Side-Chain Swaps in a Minibinder Against Ribosomal Silencing Factor RsfS

The target was ribosomal silencing factor RsfS from Planctomycetaceae.

Target sequence: MTNATQTRVSKTDGQVTAIRSEAVVQRALENACRIANVCDEYRGLDTVVLDLTQVTPLFDYFVVTTGKSRRQLHAIADHSDDAMRDVGSQRRSTSGYETEWVCQDYGDVVLHVFSPDARNLYDLENLWADAPRVDWQAAVNNA

Starting binder sequence: SPLERMLKYLKDILKRLQEFNEELMQIRREGGLSEEEEEIIESHEKPAEKLMKPVQKRIKEVEEKIERERQ

Backbone model:
Amino acid sequence: MTNATQTRVSKTDGQVTAIRSEAVVQRALENACRIANVCDEYRGLDTVVLDLTQVTPLFDYFVVTTGKSRRQLHAIADHSDDAMRDVGSQRRSTSGYETEWVCQDYGDVVLHVFSPDARNLYDLENLWADAPRVDWQAAVNNA
Amino acid sequence: SPLERMLKYLKDILKRLQEFNEELMQIRREGGLSEEEEEIIESHEKPAEKLMKPVQKRIKEVEEKIERERQ
């Protein structure tokens, strides 16, 4: 509850400042790629990382992926949470864990895990069509 | 329902964009902004304003889908 970032812009002591520095945004990018790697490790399909930093003040990055089964949706969500916890990023909320659209919010990054049908129905990516995609796969190597 | 969840999600986004812009307008109304401070506000205001139209359009589309499914 003390981690809420209310806006990217604040007025403090008569000065207007941007709350999110380049370093904070860079850490958010690293975390988004971390989650995307988990999606790939657990065989998520069509994983994309959306860069919202120049599109909206509300979010920095979305990670969107597809799981073919409820078990896989849960595995992706749960192991993404483990990876984020390991780097000190606490989950702010989860919605839809028992549905075909799991939304896991870390503040700087939001993970969206869909079934194939739900991904088509919601068409969330089209809402954010202007957002650049991140080339997150450069860090993914088969061991 | 899946569509009702999407509608709630979209309406929440729109509300947060509106509240954000209201906060920026309040800051401007207080006055005394330097050129650098005005640039900070404008750089956050323009993307928020640009996003409201597609969000409103999607809300209408989802509302129409929900209405069709009720018939």
């Amino acid at each position: 509850m003390t981690n809420a970032t209310q806006t990217r812009v604040s007025k403090t002591d008569g000065q207007v400042t941007a709350i999110r520095s380049e370093a904070v945004v860079q850490r958010a990018l690293e975390n988004a790629c971390r989650i995307a790697n988990v999606c790939d490790e657990y065989r998520g399909l069509d994983t994309v990382v959306l860069d919202l930093t120049q599109v909206t003040p509300l979010f920095d990055y979305f990670v969107v992926t597809t799981g073919k089964s409820r078990r896989q949706l849960h595995a992706i969500a749960d192991h993404s949470d483990d990876a984020m916890r390991d780097v000190g990023s606490q989950r702010r909320s989860t919605s839809g864990y028992e549905t075909e659209w799991v939304c896991q919010d870390y503040g700087d990054v939001v993970l969206h895990v869909f079934s194939p049908d739900a991904r088509n129905l919601y068409d969330l990516e089209n809402l954010w069509a202007d957002a650049p995609r991140v080339d997150w796969q450069a860090a993914v190597n088969n061991a | 329902s899946p569509l009702e969840r999407m509608l709630k999600y979209l309406k929440d986004i729109l509300k947060r964009l509106q509240e954000f812009n209201e906060e920026l307008m309040q800051i401007r109304r207080e006055g005394g902004l330097s050129e650098e401070e005005e640039e900070i506000i404008e750089s956050h205001e323009k993307p928020a304003e640009k996003l409201m139209k597609p969000v409103q359009k999607r809300i209408k589309e989802v509302e129409e889908k929900i209405e069709r499914e009720r018939q």

Every structure and binding outcome described here came from computation rather than measurement.

With p.Met6Phe/p.Leu51Ala introduced, the binder's predicted affinity rose. Phe6 lay against the target's Trp101 and Tyr122 as methionine had, plausibly suiting these aromatic neighbours. Ala51 gave up leucine's packing on target Trp128, which binder Ile13 now reached, along with target Phe59. Neither swap could be credited alone, and both were carried forward in the incumbent, the best design so far.

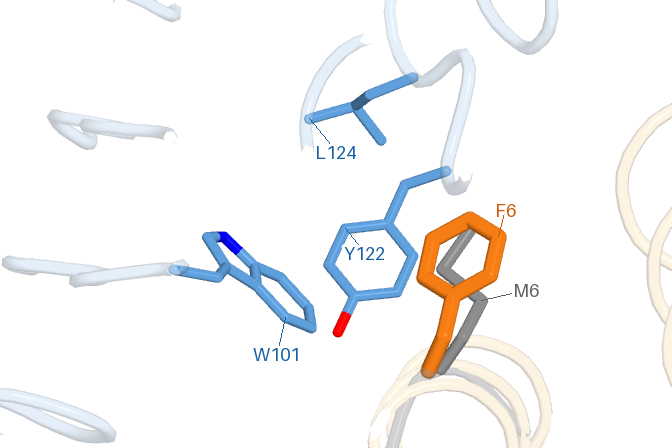
The p.Met6Phe swap beside target Trp101, Tyr122 and Leu124, with the old side chain gray, the new one orange and target residues blue. Each close-up shows one of several predicted models, with close polar atoms joined by dashes; the description keeps to bonds found in a majority of the models.

Swapping in p.Leu10Tyr/p.Arg58Gln left a much weaker predicted binder. Tyr10 gained packing on target Leu127, but Gln58 lost arginine's salt bridge to target Asp123 and its hydrogen bonds to the backbone of Tyr122 and Asp123. The shorter, neutral side chain was a likely cause, although the tyrosine may have contributed.

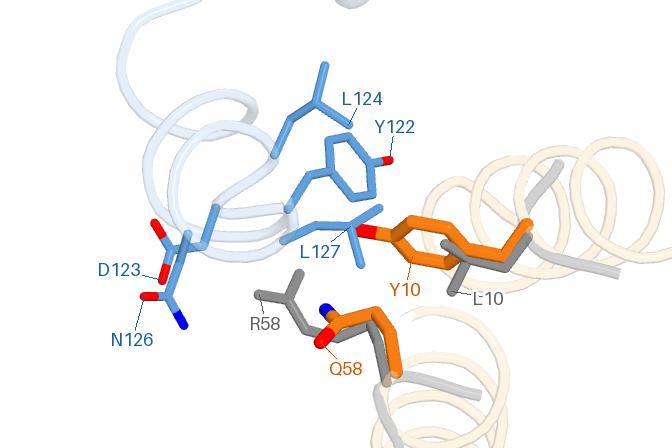
The p.Leu10Tyr/p.Arg58Gln swaps near target Tyr122, Asp123 and Leu127.

Predicted binding after p.Arg5Lys/p.Phe20Met was worse than the incumbent's. Lys5 preserved hydrogen bonds to target Thr99 and Trp101 but lost those to Ser95, perhaps because an amine cannot span as many partners as arginine's guanidinium group. Met20 added target Thr7 and Arg8 to the existing Pro57 contact, yet the pair still fell short.

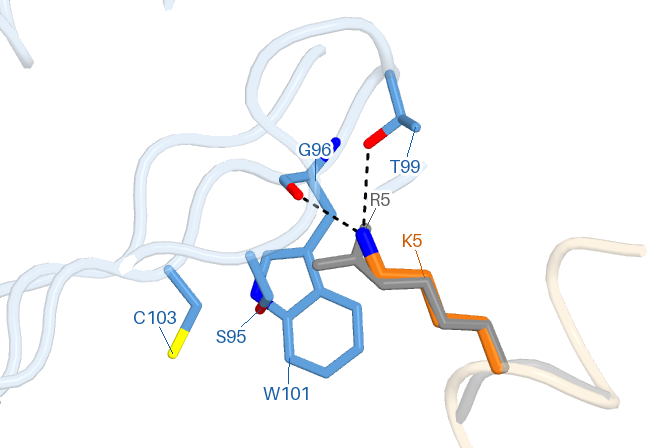
The p.Arg5Lys swap beside target Ser95, Thr99 and Trp101.

For p.Pro2Ala/p.Phe20Met, modelled binding deteriorated relative to the incumbent. Ala2, at the start of the first helix, retained a backbone hydrogen bond to target Tyr122 but lost proline's packing there. Met20 still rested on target Pro57. Both designs containing Met20 had lost ground, suggesting a preference for phenylalanine, though neither isolated it.

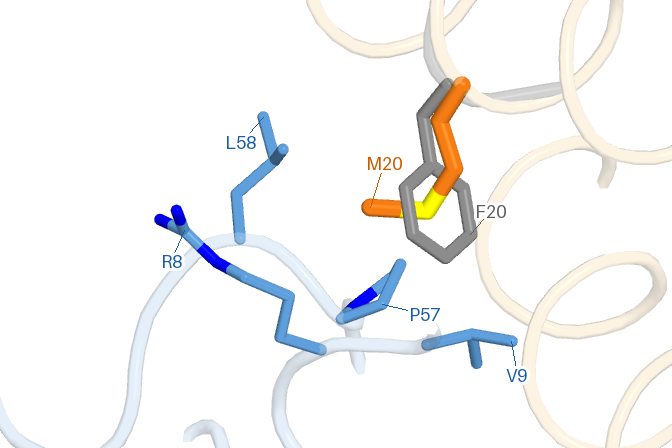
The p.Phe20Met swap near target Arg8, Val9, Pro57 and Leu58.

The p.Pro2Leu/p.Leu24Tyr variant was set against the incumbent, and its predicted binding proved inferior. Leu2 reached beyond target Tyr122 to Ala118 and Leu121, while Tyr24 met target Val9 as leucine had. However, binder Phe6 lost its packing on target Trp101. The added bulk may have unsettled the fit.

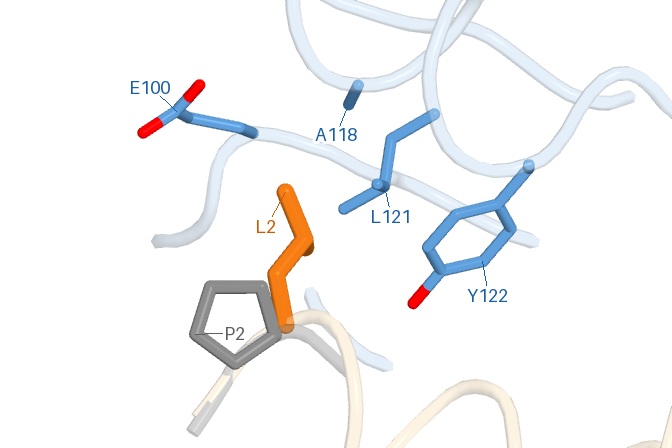
The p.Pro2Leu swap beside target Ala118, Leu121 and Tyr122.

With p.Ile27Met introduced, computed affinity held steady. Isoleucine had lain against target Lys11; the longer methionine also reached Val9 and Ser10 and made a backbone hydrogen bond to Lys11. The broader contact brought no clear benefit, and the incumbent stayed.

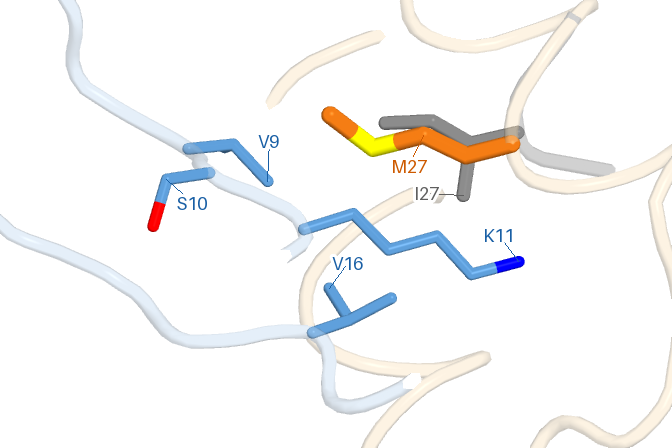
The p.Ile27Met swap beside target Val9, Ser10 and Lys11.

Swapping in p.Ile40Glu left a binder predicted to be about equally good. In the second helix, Ile40 had nestled against target Val9, Val16, Thr17 and Ala18, whereas glutamate only grazed the last part of this patch and Val16. Binder Glu30 also lost its salt bridge to target Lys11. These contacts therefore appeared dispensable, although the swap was not kept.

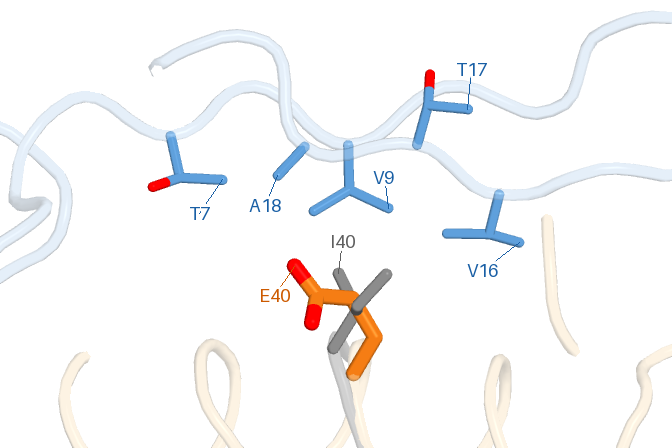
The p.Ile40Glu swap near target Val9, Val16, Thr17 and Ala18.

Modelled binding after p.Leu10Glu/p.Arg16Glu was poorer than the incumbent's. Little changed at either site: residue 10 still skimmed target Leu127, and residue 16 still lay on target Leu58. Placing carboxylates beside these hydrophobic residues may have been costly, but the contacts did not settle the cause.

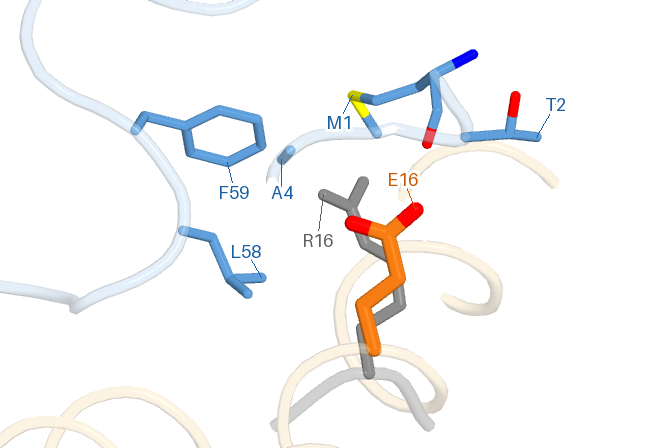
The p.Arg16Glu swap near target Leu58 and Phe59.

For p.Glu30Asp/p.Arg58Gln, predicted binding declined. The shorter Asp30 no longer formed a salt bridge with target Lys11. Gln58 kept a hydrogen bond to the backbone of target Tyr122 but lost its hold on Asp123 and Leu127. Since the Lys11 bridge had disappeared earlier without evident cost, position 58 was the likelier source.

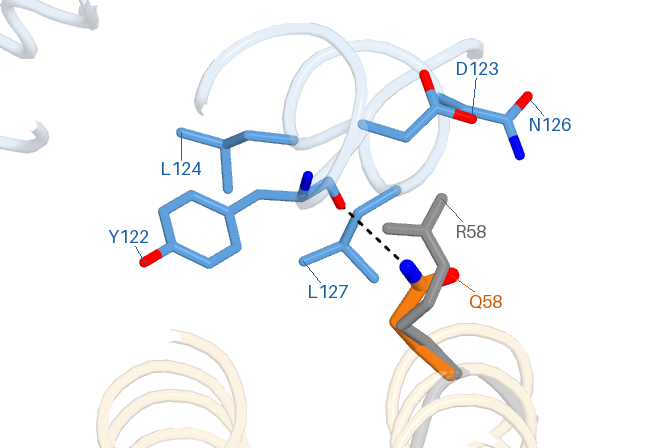
The p.Arg58Gln swap near target Tyr122, Asp123 and Leu127.

The p.Lys8Ala variant was indistinguishable from the incumbent in computed binding. Neither lysine nor alanine at this first-helix position made lasting contact with the target, which probably explained the indifference. Lys8 was retained.

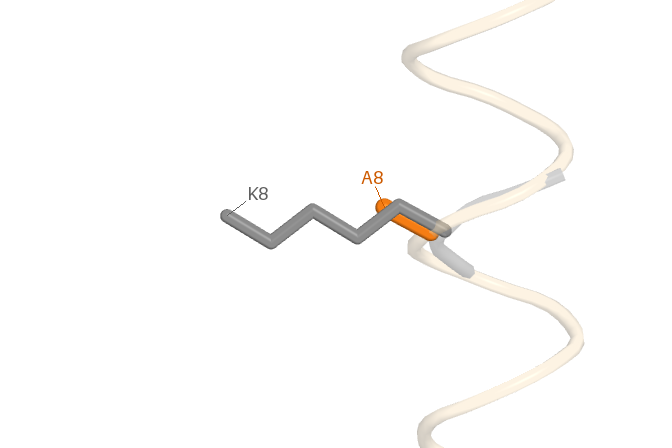
The p.Lys8Ala swap, with no target residue close enough to be drawn.

With p.Val55Tyr introduced, predicted affinity stayed about the same. The binder's valine had packed against target Trp128; tyrosine added a hydrogen bond to it and reached Leu127. Binder Ile13 meanwhile lost contact with Trp128, so gains and losses may have cancelled. The incumbent stood.

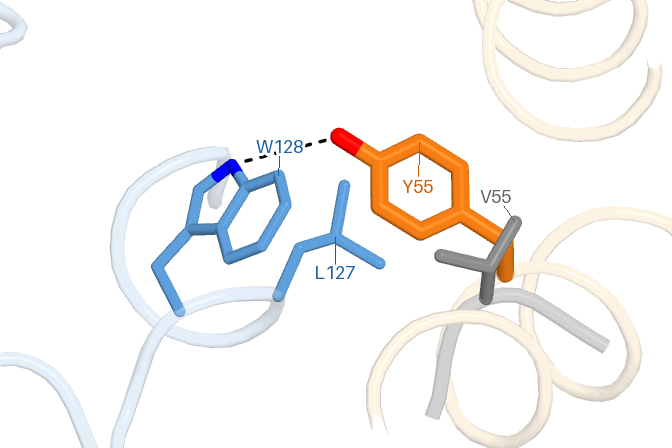
The p.Val55Tyr swap beside target Leu127 and Trp128.

Swapping in p.Gly31Tyr left expected binding essentially unchanged. Glycine, in the loop between the binder's helices, had scarcely met target Lys11, whereas tyrosine lay against Lys11 and Gly14. Binder Ile27 lost Lys11 and binder Ile40 lost Ala18, suggesting that packing had merely been redistributed. The swap was dropped.

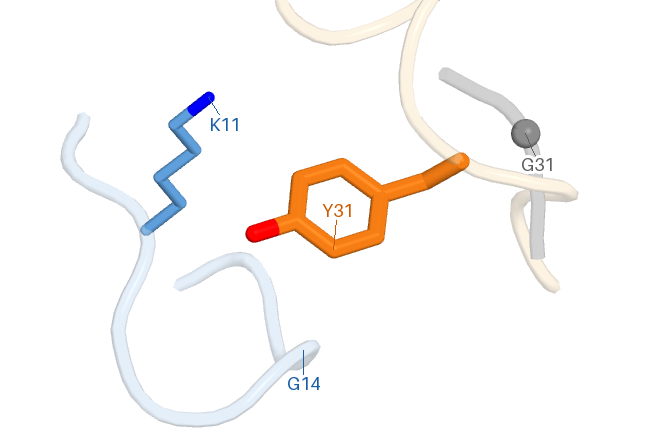
The p.Gly31Tyr swap beside target Lys11 and Gly14.

Predicted binding after p.Pro47Ile was better than the incumbent's. Proline had only brushed target Gln54 and Val55, while isoleucine packed against Thr56. Elsewhere, binder Phe6 gained target Leu124, Leu10 gained Leu127 and Arg16 gained Phe59, although binder Ile40 lost some packing. Replacing a proline within the second helix may have improved its seating as well as supplying a hydrophobic contact. This design became the incumbent.

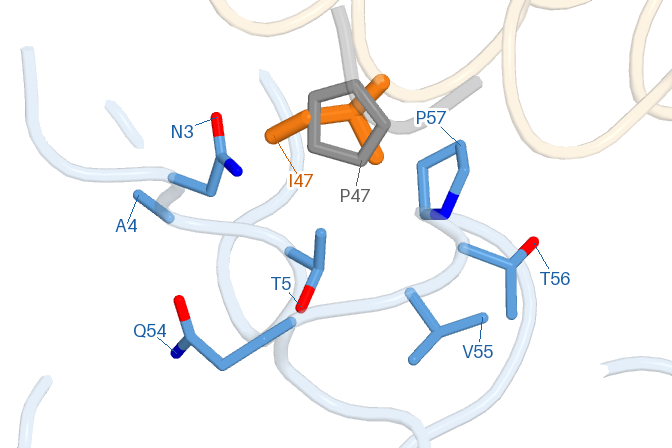
The p.Pro47Ile swap near target Gln54, Val55, Thr56 and Pro57.

For p.Ala51Met, modelled binding deteriorated relative to the new incumbent. Alanine had touched target Thr56 and made a backbone hydrogen bond to Trp128. Methionine packed on Thr56, Leu127 and Trp128, but that bond vanished, binder Ile13 and Val55 lost Trp128, and binder Leu10 lost Leu127. A large residue here seemed to crowd out its neighbours, as the original leucine may have done.

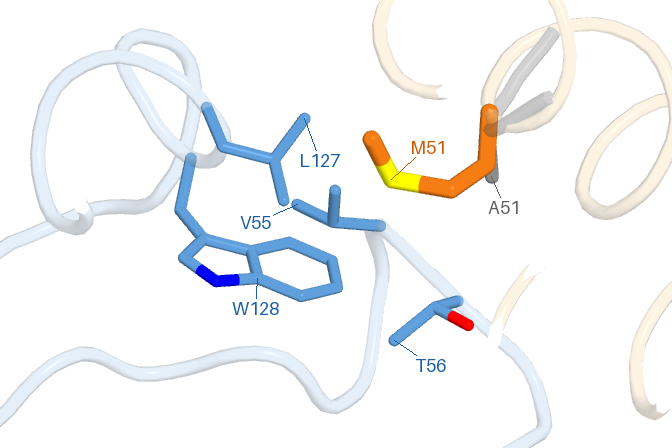
The p.Ala51Met swap beside target Thr56, Leu127 and Trp128.

The p.Phe6Glu/p.Ala48Ile variant was predicted to be far inferior to the incumbent. Glu6 retained target Tyr122 but lost Trp101 and Leu124, while Ile48 met target Pro57 as alanine had. Binder Leu3 also lost target Leu121, and binder Arg58 lost its hydrogen bonds to the target backbone. A charge in the hydrophobic patch was the likelier cause, though crowding by Ile48 could not be excluded.

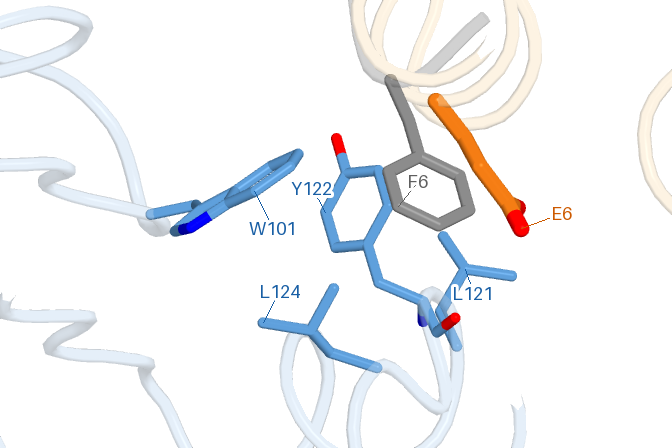
The p.Phe6Glu swap near target Trp101, Tyr122 and Leu124.

With p.Pro54Trp introduced, computed affinity fell. Proline had rested on target Trp128, but the bulky indole lay against Leu127, Ala129 and Asp130 instead. Binder Val55 lost Trp128 and binder Leu10 lost Leu127, suggesting that the ring disturbed the packing around this target loop. Removing a helical proline was thus no general remedy.

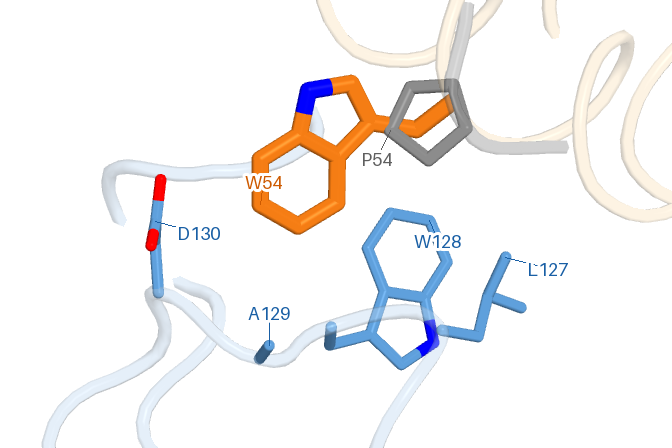
The p.Pro54Trp swap near target Leu127, Trp128, Ala129 and Asp130.

Swapping in p.Arg58Asn left a weaker predicted binder. Asparagine still touched target Leu127 but lost the hydrogen bonds to the backbone of Tyr122 and Asp123, and binder Leu10 also lost Leu127. This swap isolated position 58 and agreed with both glutamine designs: a shorter amide apparently could not replace arginine's reach and hydrogen bonding.

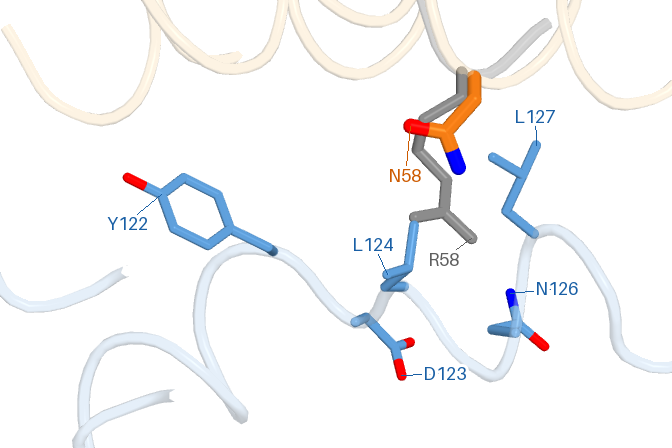
The p.Arg58Asn swap near target Tyr122, Asp123 and Leu127.

Modelled binding after p.Arg16Val/p.Ser43Ala was on par with the incumbent's. Val16 of the binder kept target Leu58 but lost Phe59, and residue 43 had no persistent target contact in either form. Position 16 therefore seemed not to require a positive charge. Neither swap was kept.

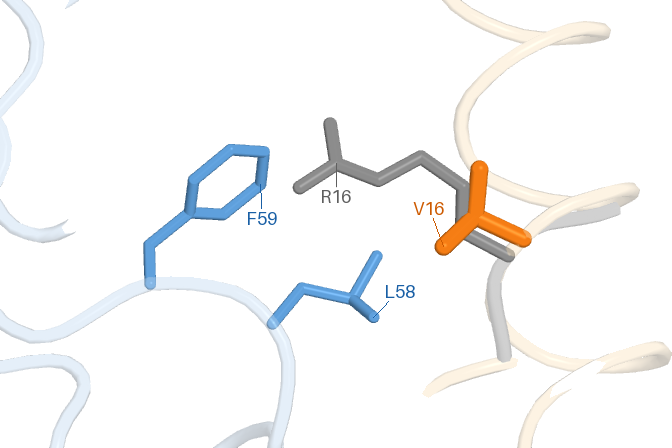
The p.Arg16Val swap near target Leu58 and Phe59.

The best design overall carried p.Met6Phe/p.Pro47Ile/p.Leu51Ala. It was predicted to bind far better than the starting design, with a confidently modelled interface.

Final binder sequence: SPLERFLKYLKDILKRLQEFNEELMQIRREGGLSEEEEEIIESHEKIAEKAMKPVQKRIKEVEEKIERERQ

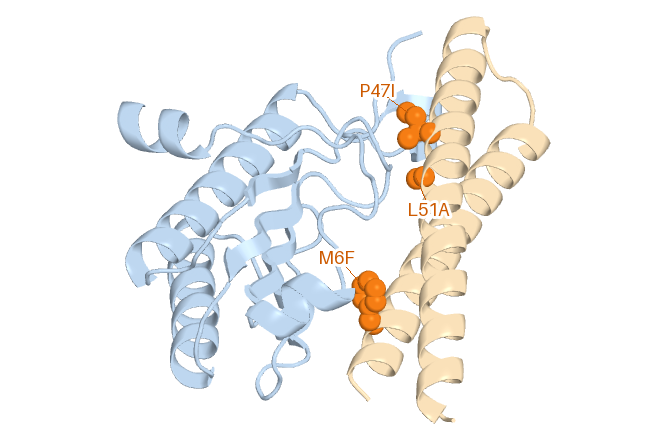
The whole final complex, with the target pale blue, the binder pale orange and side chains that differ from the start as orange spheres.

The predictions favored a binder that covered the target's hydrophobic surfaces with well-fitted side chains. Binder Phe6 and Tyr9 supplied aromatic rings around target Trp101, while Ile13, Leu17 and Phe20 covered the loop from target Pro57 to Phe59, although several of these residues were never varied alone. The clearest individual preferences were for isoleucine over proline at binder position 47, against target Thr56, and for a small alanine at 51, leaving neighbouring residues access to target Leu127 and Trp128. Long, hydrogen-bonding arginine was favored at binder position 58, facing the backbone of target Tyr122 and Asp123, and more tentatively at position 5, facing Ser95 and Thr99.

The predictions disfavored bulk at binder positions 51 and 54 and shorter amides at 58. On the evidence of paired swaps only, they also argued against replacing binder Pro2 or Phe20, and against glutamate beside hydrophobic target residues at position 6 and at 10 or 16. Extra contacts near target Lys11 brought no predicted gain, and added bulk generally failed to help when it cost neighbouring residues their packing.